The binder covers a patch of a bacterial DUF2442 domain-containing protein where helices, strands and loops come together. Leucine, valine and phenylalanine side chains make parts of this surface nonpolar, while aspartate, glutamate, lysine and arginine supply charges.

The target sequence is: MSVIANLIEVRALPDYKLWLHYDDGVVGEVDLSQLVGKGVFKLWNDYRRFEQVVIGPHGELAWGDDIDLCADALYLELSGKRPEEVFASLRTEHVDA

The starting design is an 86-residue minibinder: SMTKLETIAIMIILMMDEFGFRIYPEELFSSPPSKKILEKFKNGTLTKEDVINLFVNHPEDAKPLLLFLSDKRRKELEEEIKKLKQ

Predicted starting complex, target first:
Amino acid sequence: MSVIANLIEVRALPDYKLWLHYDDGVVGEVDLSQLVGKGVFKLWNDYRRFEQVVIGPHGELAWGDDIDLCADALYLELSGKRPEEVFASLRTEHVDA
Amino acid sequence: SMTKLETIAIMIILMMDEFGFRIYPEELFSSPPSKKILEKFKNGTLTKEDVINLFVNHPEDAKPLLLFLSDKRRKELEEEIKKLKQ
């Protein structure tokens, strides 16, 4: 986990989209609508629950204690970068964690 | 417990379905165990048991899947696997 940017702002948008802003200047929208209704994401059937997303204490996207998503996964989606470009240790050696 | 492992595995499968190849190049699934996961994912036959087996028996080959998990869930996964090996 050495070189990826940190999520510094998140906002819920209509239609199960999130606006995300990372500290390296990457910004953009991700569409989470295909997750809705599946497993733990059934909580988002109440849209107010979806709107309550915050950045958790470890930089995750969090909806209370019930749902959390890895901000690094969404960064890769927005930036178009490949994991091996930003996680050399993940690619070439076991992540020590 | 298996219930927590199953929940985490299902979350991974759902995240792969939503973001899979847009985030991960297929070449990261280069080992035989990880290629089998990729093949089952593409065929629509990947199960939570397949994902759990990868983490339990081939943890080095499971590294690409960790990206779908928050640090909280990665710690829970590690704890539950340790319980299974005791």

All structures and effects on binding described here are computed, and none has been measured. Each trial makes an edit to the parent sequence, meaning the best binder so far, and is judged against it. An edit is carried forward only where this is stated.

## Trial 1: R22Y

R22Y is predicted to destabilize the complex. It replaces a flexible, positively charged arginine in a binder loop with a neutral aromatic ring. Neither version can be placed reliably on the target, so there are no contacts to explain the difference.

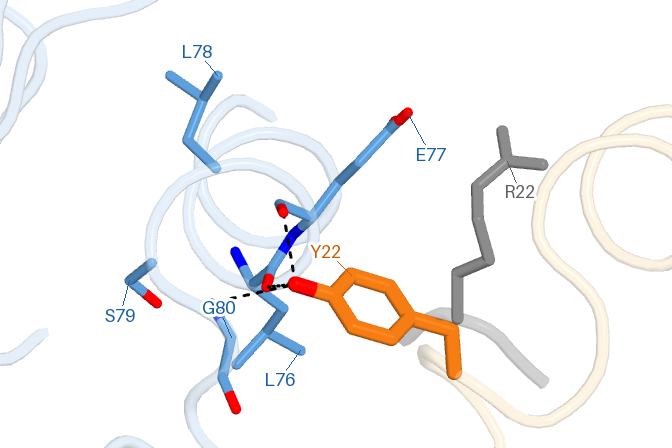
R22Y is shown near target L76, E77 and L78, with the old side chain in gray, the new one in orange and the target's residues in blue. In every panel, a dashed line is a polar contact in that particular model; the description keeps to bonds found in a majority of the models.

## Trial 2: Y24V

Y24V is a predicted gain and becomes part of the parent sequence. The binder now takes a well-defined position on the target, yet V24, in a loop, makes no lasting contact with it. The benefit may be indirect, with the smaller, branched valine helping the loop adopt a suitable shape.

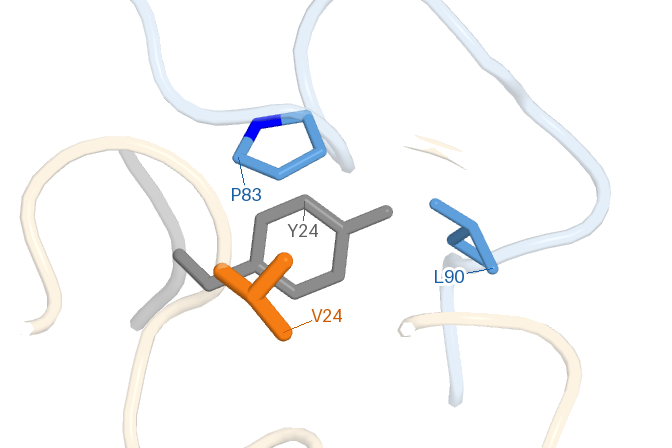
Y24V is shown with target P83 and L90.

## Trial 3: F19H

With F19H, the binder is predicted to bind far more weakly. F19, in its first helix, rests against target L74 and E77, whereas the histidine variant has no dependable placement. Histidine keeps a ring but is smaller and more polar, which suggests that this site needs phenylalanine's broad hydrophobic face.

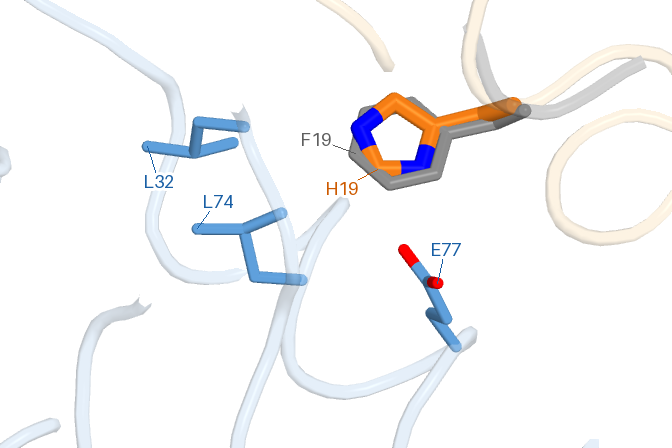
F19H is shown with target L32, L74 and E77.

## Trial 4: R22H

R22H is inferior by the score. In the parent sequence, loop residue R22 lies along target E77 and forms a salt bridge with it, but with histidine the arrangement of the complex is uncertain. Histidine is shorter and mostly uncharged at neutral pH. Like the tyrosine tried earlier, it probably cannot replace arginine's combination of reach and charge.

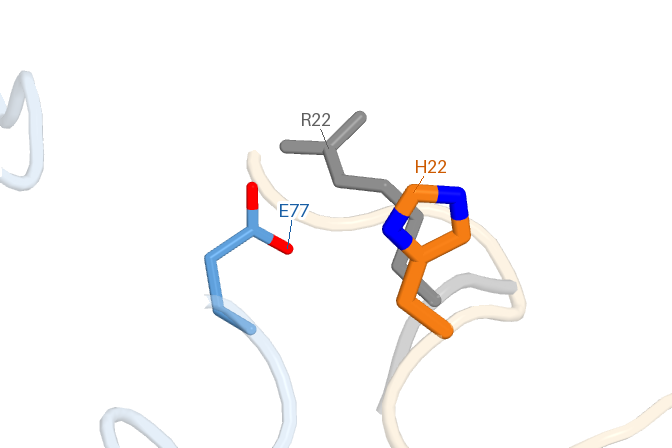
R22H is shown with target E77.

## Trial 5: S70W

S70W brings a large predicted loss. The binder's S70 sits in a loop and hydrogen-bonds to target D68, and no clear binding position emerges once it is replaced. Tryptophan lacks serine's hydroxyl and is far bulkier, so it may both break that bond and crowd the interface.

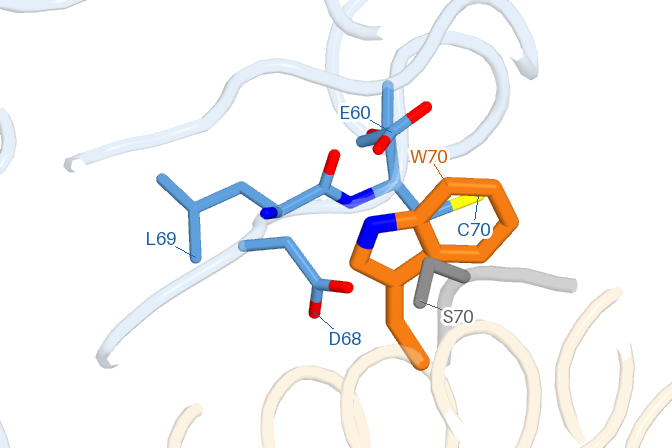
S70W is shown with target E60, D68, L69 and C70.

## Trial 6: I23A

The I23A variant is predicted to bind far worse. Binder loop residue I23 sits against A73 in a target helix, while the alanine variant cannot be positioned with confidence. A target side chain as small as alanine leaves room for a larger partner, and trimming the isoleucine to a methyl group probably leaves that space unfilled.

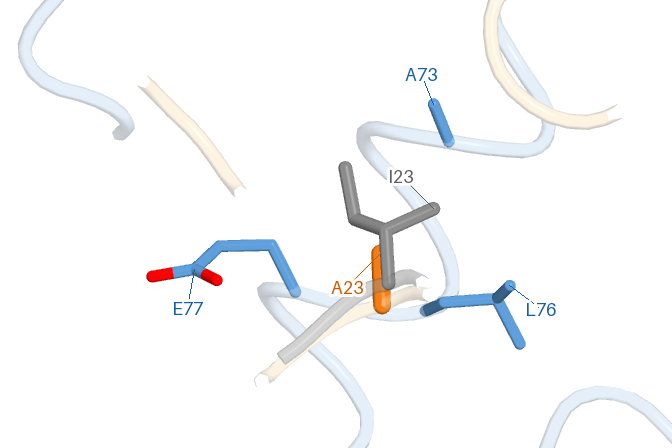
I23A is shown with target A73, L76 and E77.

## Trial 7: L67F

L67F is predicted to destabilize the complex. From the binder's fourth helix, L67 meets a nonpolar cluster of target P83, F87 and L90. Phenylalanine is also hydrophobic, but its wide, rigid ring may not fit there. The variant's placement is too uncertain to confirm a clash.

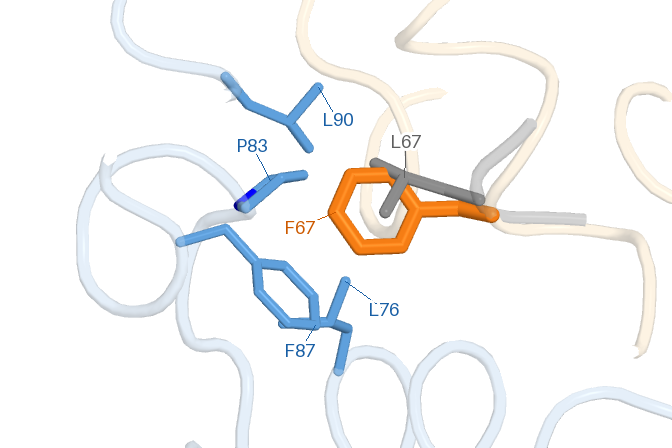
L67F is shown with target L76, P83, F87 and L90.

## Trial 8: R73N

R73N is a predicted loss. R73, in the binder's fifth helix, lies against target D68, forms a salt bridge with it, and hydrogen-bonds to the backbone of target D65 and D66. The asparagine variant yields no reliable complex. The edit removes both length and charge, and this trial alone cannot tell which matters.

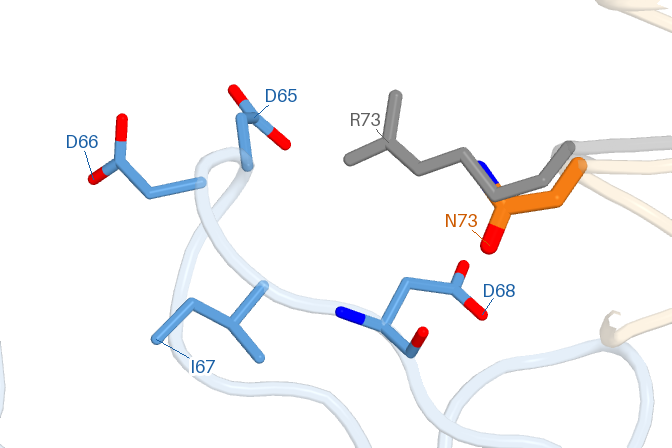
R73N is shown with target D65, D66, I67 and D68.

## Trial 9: S30N

S30N is inferior by the score. S30, in a binder loop, has no persistent contact with the target, and the variant's position is unresolved. The contacts do not explain this result.

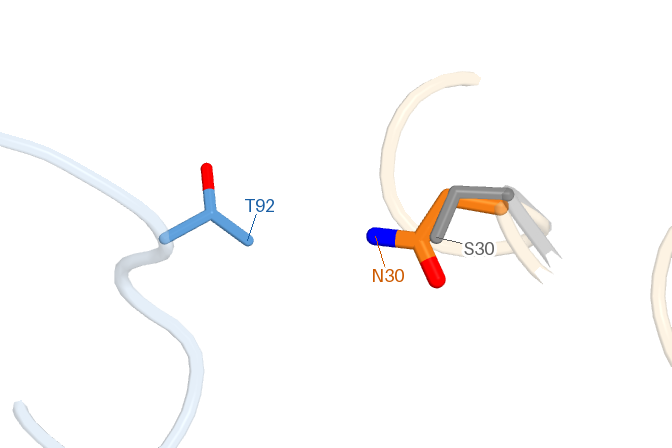
S30N is shown near target T92, with the variant laid onto the parent's pose.

## Trial 10: S70K

With S70K, the binder is predicted to bind far more weakly. A lysine might seem a natural partner for target D68, to which S70 hydrogen-bonds, but the variant finds no convincing position. Together with S70W, this suggests that the loop needs a small side chain here and that an opposite charge cannot make up for a poor fit.

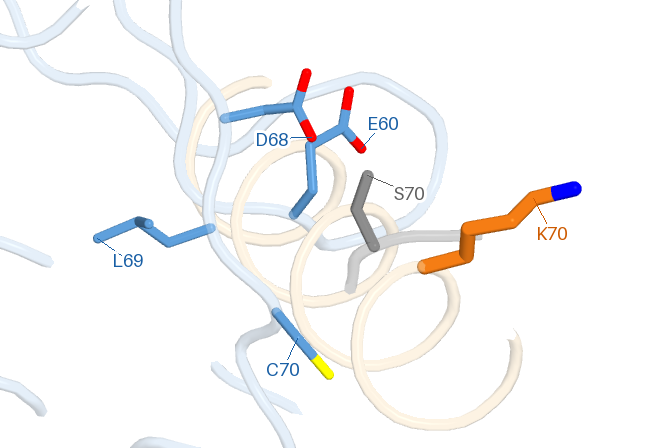
S70K is shown with target E60, D68, L69 and C70, with the variant laid onto the parent's pose.

## Trial 11: R73Y

R73Y leaves predicted binding about the same, and the parent sequence keeps its arginine. Tyrosine still rests on target D68 but gives up the salt bridge and the bonds to the target backbone. Binder S70 also loses its hydrogen bond to D68. That all this has so little net cost hints that position 73 mainly needs enough bulk to lie against the target, which asparagine may lack.

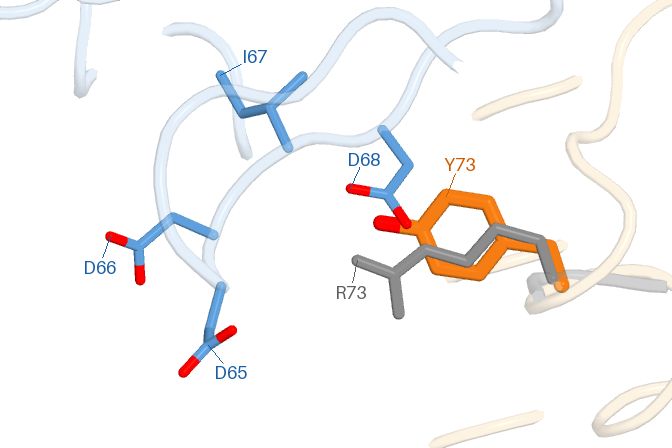
R73Y is shown with target D65, D66, I67 and D68.

## Trial 12: F68N

The F68N variant is predicted to bind worse. F68, in the binder's fourth helix, only grazes target C70, yet without it the complex is poorly defined. So light a contact hardly explains the loss. The ring may instead support the binder's own fold, a role for which a small polar residue is ill suited.

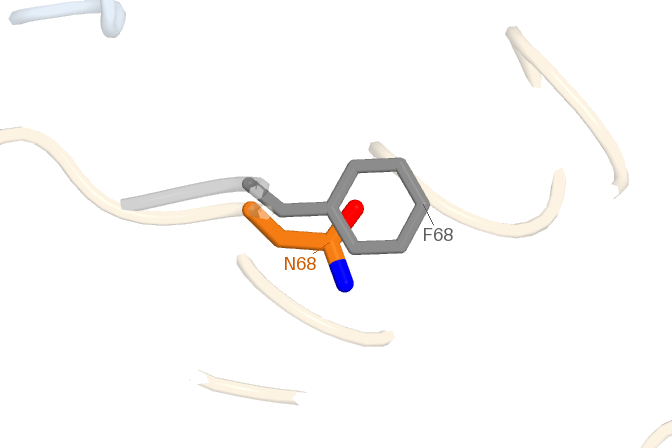
F68N is shown with no target residue close enough to be drawn.

## Trial 13: I10D

I10D is predicted to stabilize the complex and is carried forward. I10, in the binder's first helix, has no regular partner on the target, and D10 merely brushes target G39. Elsewhere, binder R73 loses its hydrogen bond to the backbone of target D65. These changes do not account for the gain, though aspartate would suit the position better if it faces water.

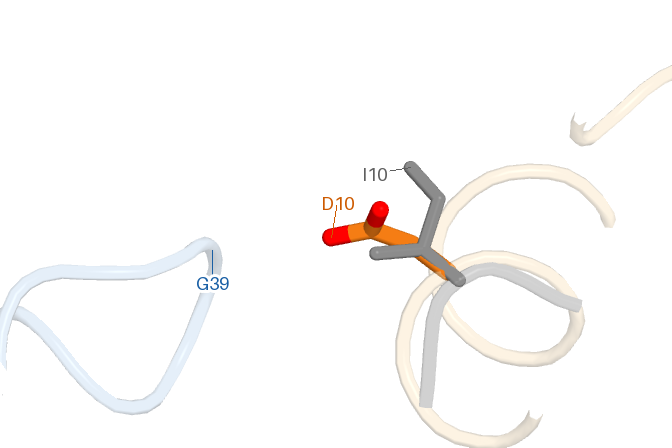
I10D is shown with target G39.

## Trial 14: M15F

M15F is a predicted loss. In the binder's first helix, M15 touches target L69, and phenylalanine extends that contact to target L35 and F41. Binder K63 also reaches target L90. However, binder F19 parts from target E77, binder L67 leaves target P83, and binder K72 loses its hydrogen bond to the backbone of target D65. The rigid ring seems to gain local packing at the expense of the wider fit.

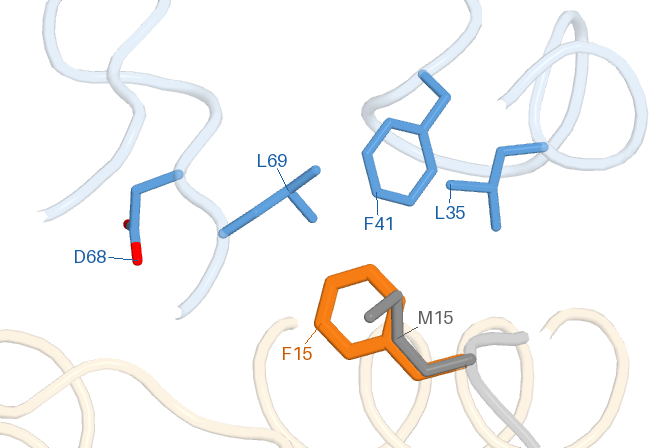
M15F is shown with target L35, F41, D68 and L69.

## Trial 15: R73M

The R73M variant is predicted to bind more tightly and becomes the parent sequence. Methionine stays against target D68, without arginine's salt bridge or its bond to the backbone of target D66. Binder M11 shifts from target V40 to F41, binder P25 meets target R82, and binder S70 meets target C70, while binder K72 loses its bond to the backbone of target D65.

As with tyrosine, the salt bridge appears dispensable. A long, flexible, neutral side chain may supply the packing without the cost of stripping water from arginine's charged tip.

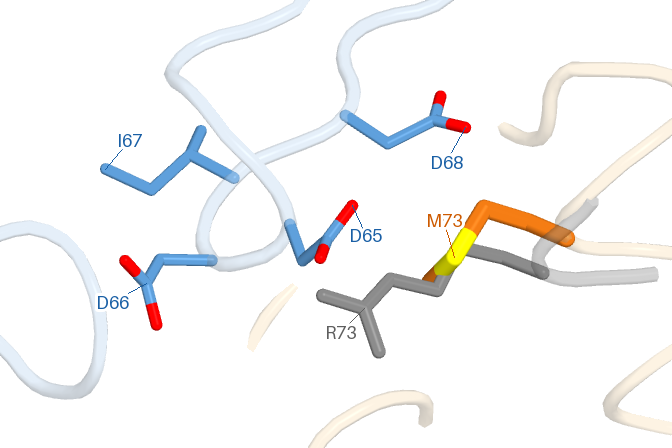
R73M is shown with target D65, D66, I67 and D68.

## Trial 16: M73D

M73D is predicted to destabilize the complex greatly. Where methionine lies against target D68, aspartate brings one negative charge close to another. Binder S70 also loses touch with target C70, and binder K72 with target H58. Repulsion is the likely cause: this position can do without a positive charge but seems not to tolerate a negative one.

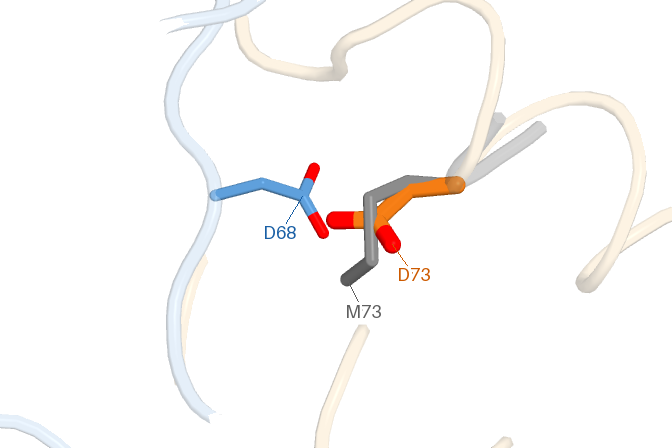
M73D is shown with target D68.

## Trial 17: L67V

L67V is about level by the score, so leucine stays. The shorter valine keeps the contact with target F87 but no longer reaches target P83 or L90. Read alongside L67F, this suggests that the site accepts a smaller aliphatic side chain more readily than a larger aromatic one.

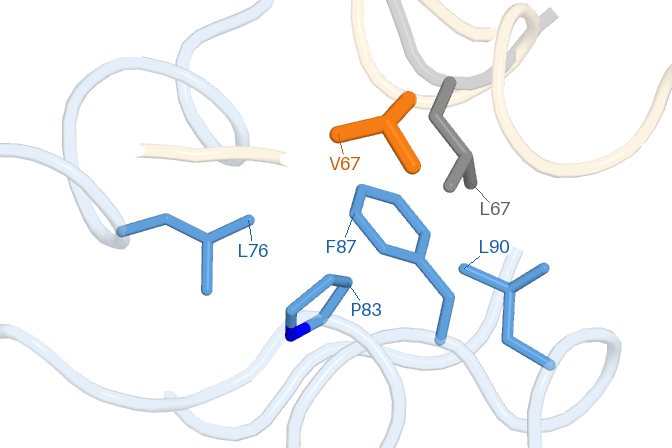
L67V is shown with target L76, P83, F87 and L90.

## Trial 18: L14I

L14I is far inferior by the score. Both side chains reach from the binder's first helix to target K38 and F41, so the visible differences lie elsewhere: binder P25 leaves target R82, and binder L67 leaves target P83 and L90. Isoleucine has the same atoms as leucine but branches closer to the backbone. That change of shape may shift the helix enough to loosen distant contacts.

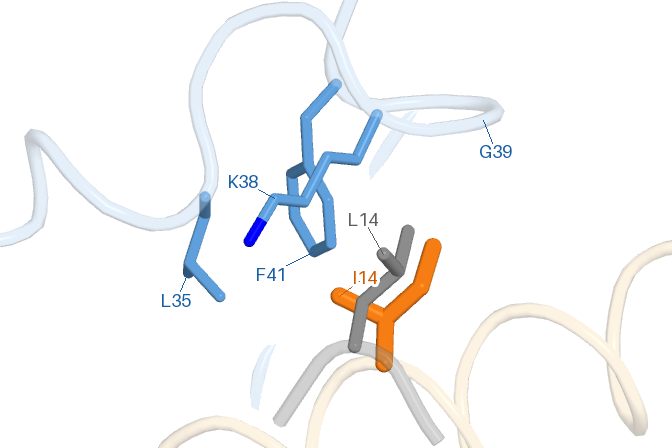
L14I is shown with target L35, K38, G39 and F41.

## Trial 19: E18A

With E18A, the binder is predicted to bind better, and the edit is kept. E18, in its first helix, touches target Q34 and L35, while alanine retains only L35. Nearby, binder M15 moves from target L69 to L35, and binder F19 trades target L74 for V30 and L32. Binder L67 loses target L90. Removing a larger, charged side chain may let the helix settle more comfortably onto this nonpolar surface.

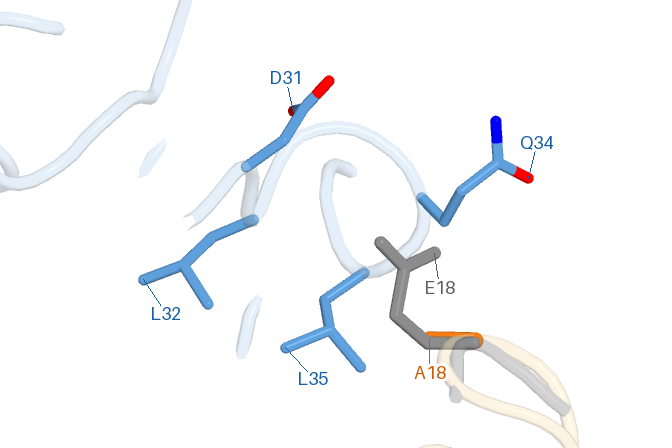
E18A is shown with target D31, L32, Q34 and L35.

## The best design

The best design of the series carries I10D+E18A+Y24V+R73M. It is predicted to bind far better than the starting design, and its interface is modelled with confidence.

Its sequence is: SMTKLETIADMIILMMDAFGFRIVPEELFSSPPSKKILEKFKNGTLTKEDVINLFVNHPEDAKPLLLFLSDKMRKELEEEIKKLKQ

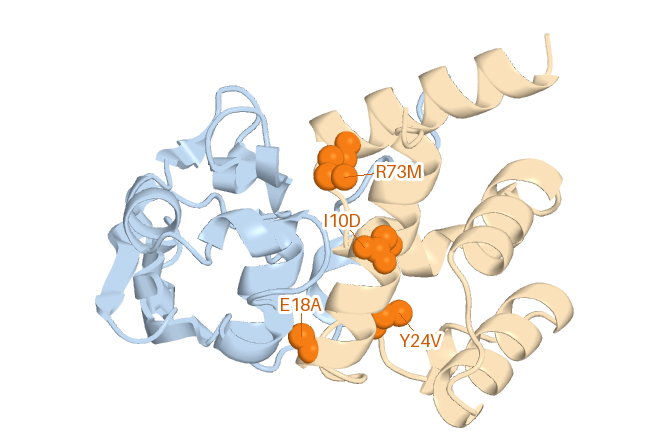
The whole final complex is shown with the target in pale blue, the binder in pale orange and the side chains changed by I10D+E18A+Y24V+R73M as orange spheres.

## What this target wants from a binder

The predictions favor a nonpolar face on the binder's first helix. M11 and L14 cover target F41, with L14 also meeting target K38. M15 and A18 meet target L35, and F19 lies against target V30, L32 and E77. Shape appears to matter as well as hydrophobicity: leucine is strongly preferred to isoleucine at 14, methionine is preferred to phenylalanine at 15, and alanine to glutamate at 18. Position 19 strongly favors phenylalanine over the more polar histidine.

In the binder loop that follows, the predictions favor arginine at 22 to pair with target E77, a substantial hydrophobic side chain at 23 to cover target A73, and valine over tyrosine at 24. Binder P25 and L28 contact target P83, and binder E27 forms a salt bridge with target R82, though no trial tests these positions. Binder position 67, facing target P83 and F87, accepts leucine or valine.

Around target D68, the preferred binder residues are a small hydrogen-bonding serine at 70 and a long, neutral methionine at 73. The predictions argue against large side chains at 70, a ring at 67, and short polar residues at 73, above all an acidic one. They also call for care at binder positions with little or no target contact, favoring aspartate over isoleucine at 10 and disfavoring asparagine in place of S30 or F68.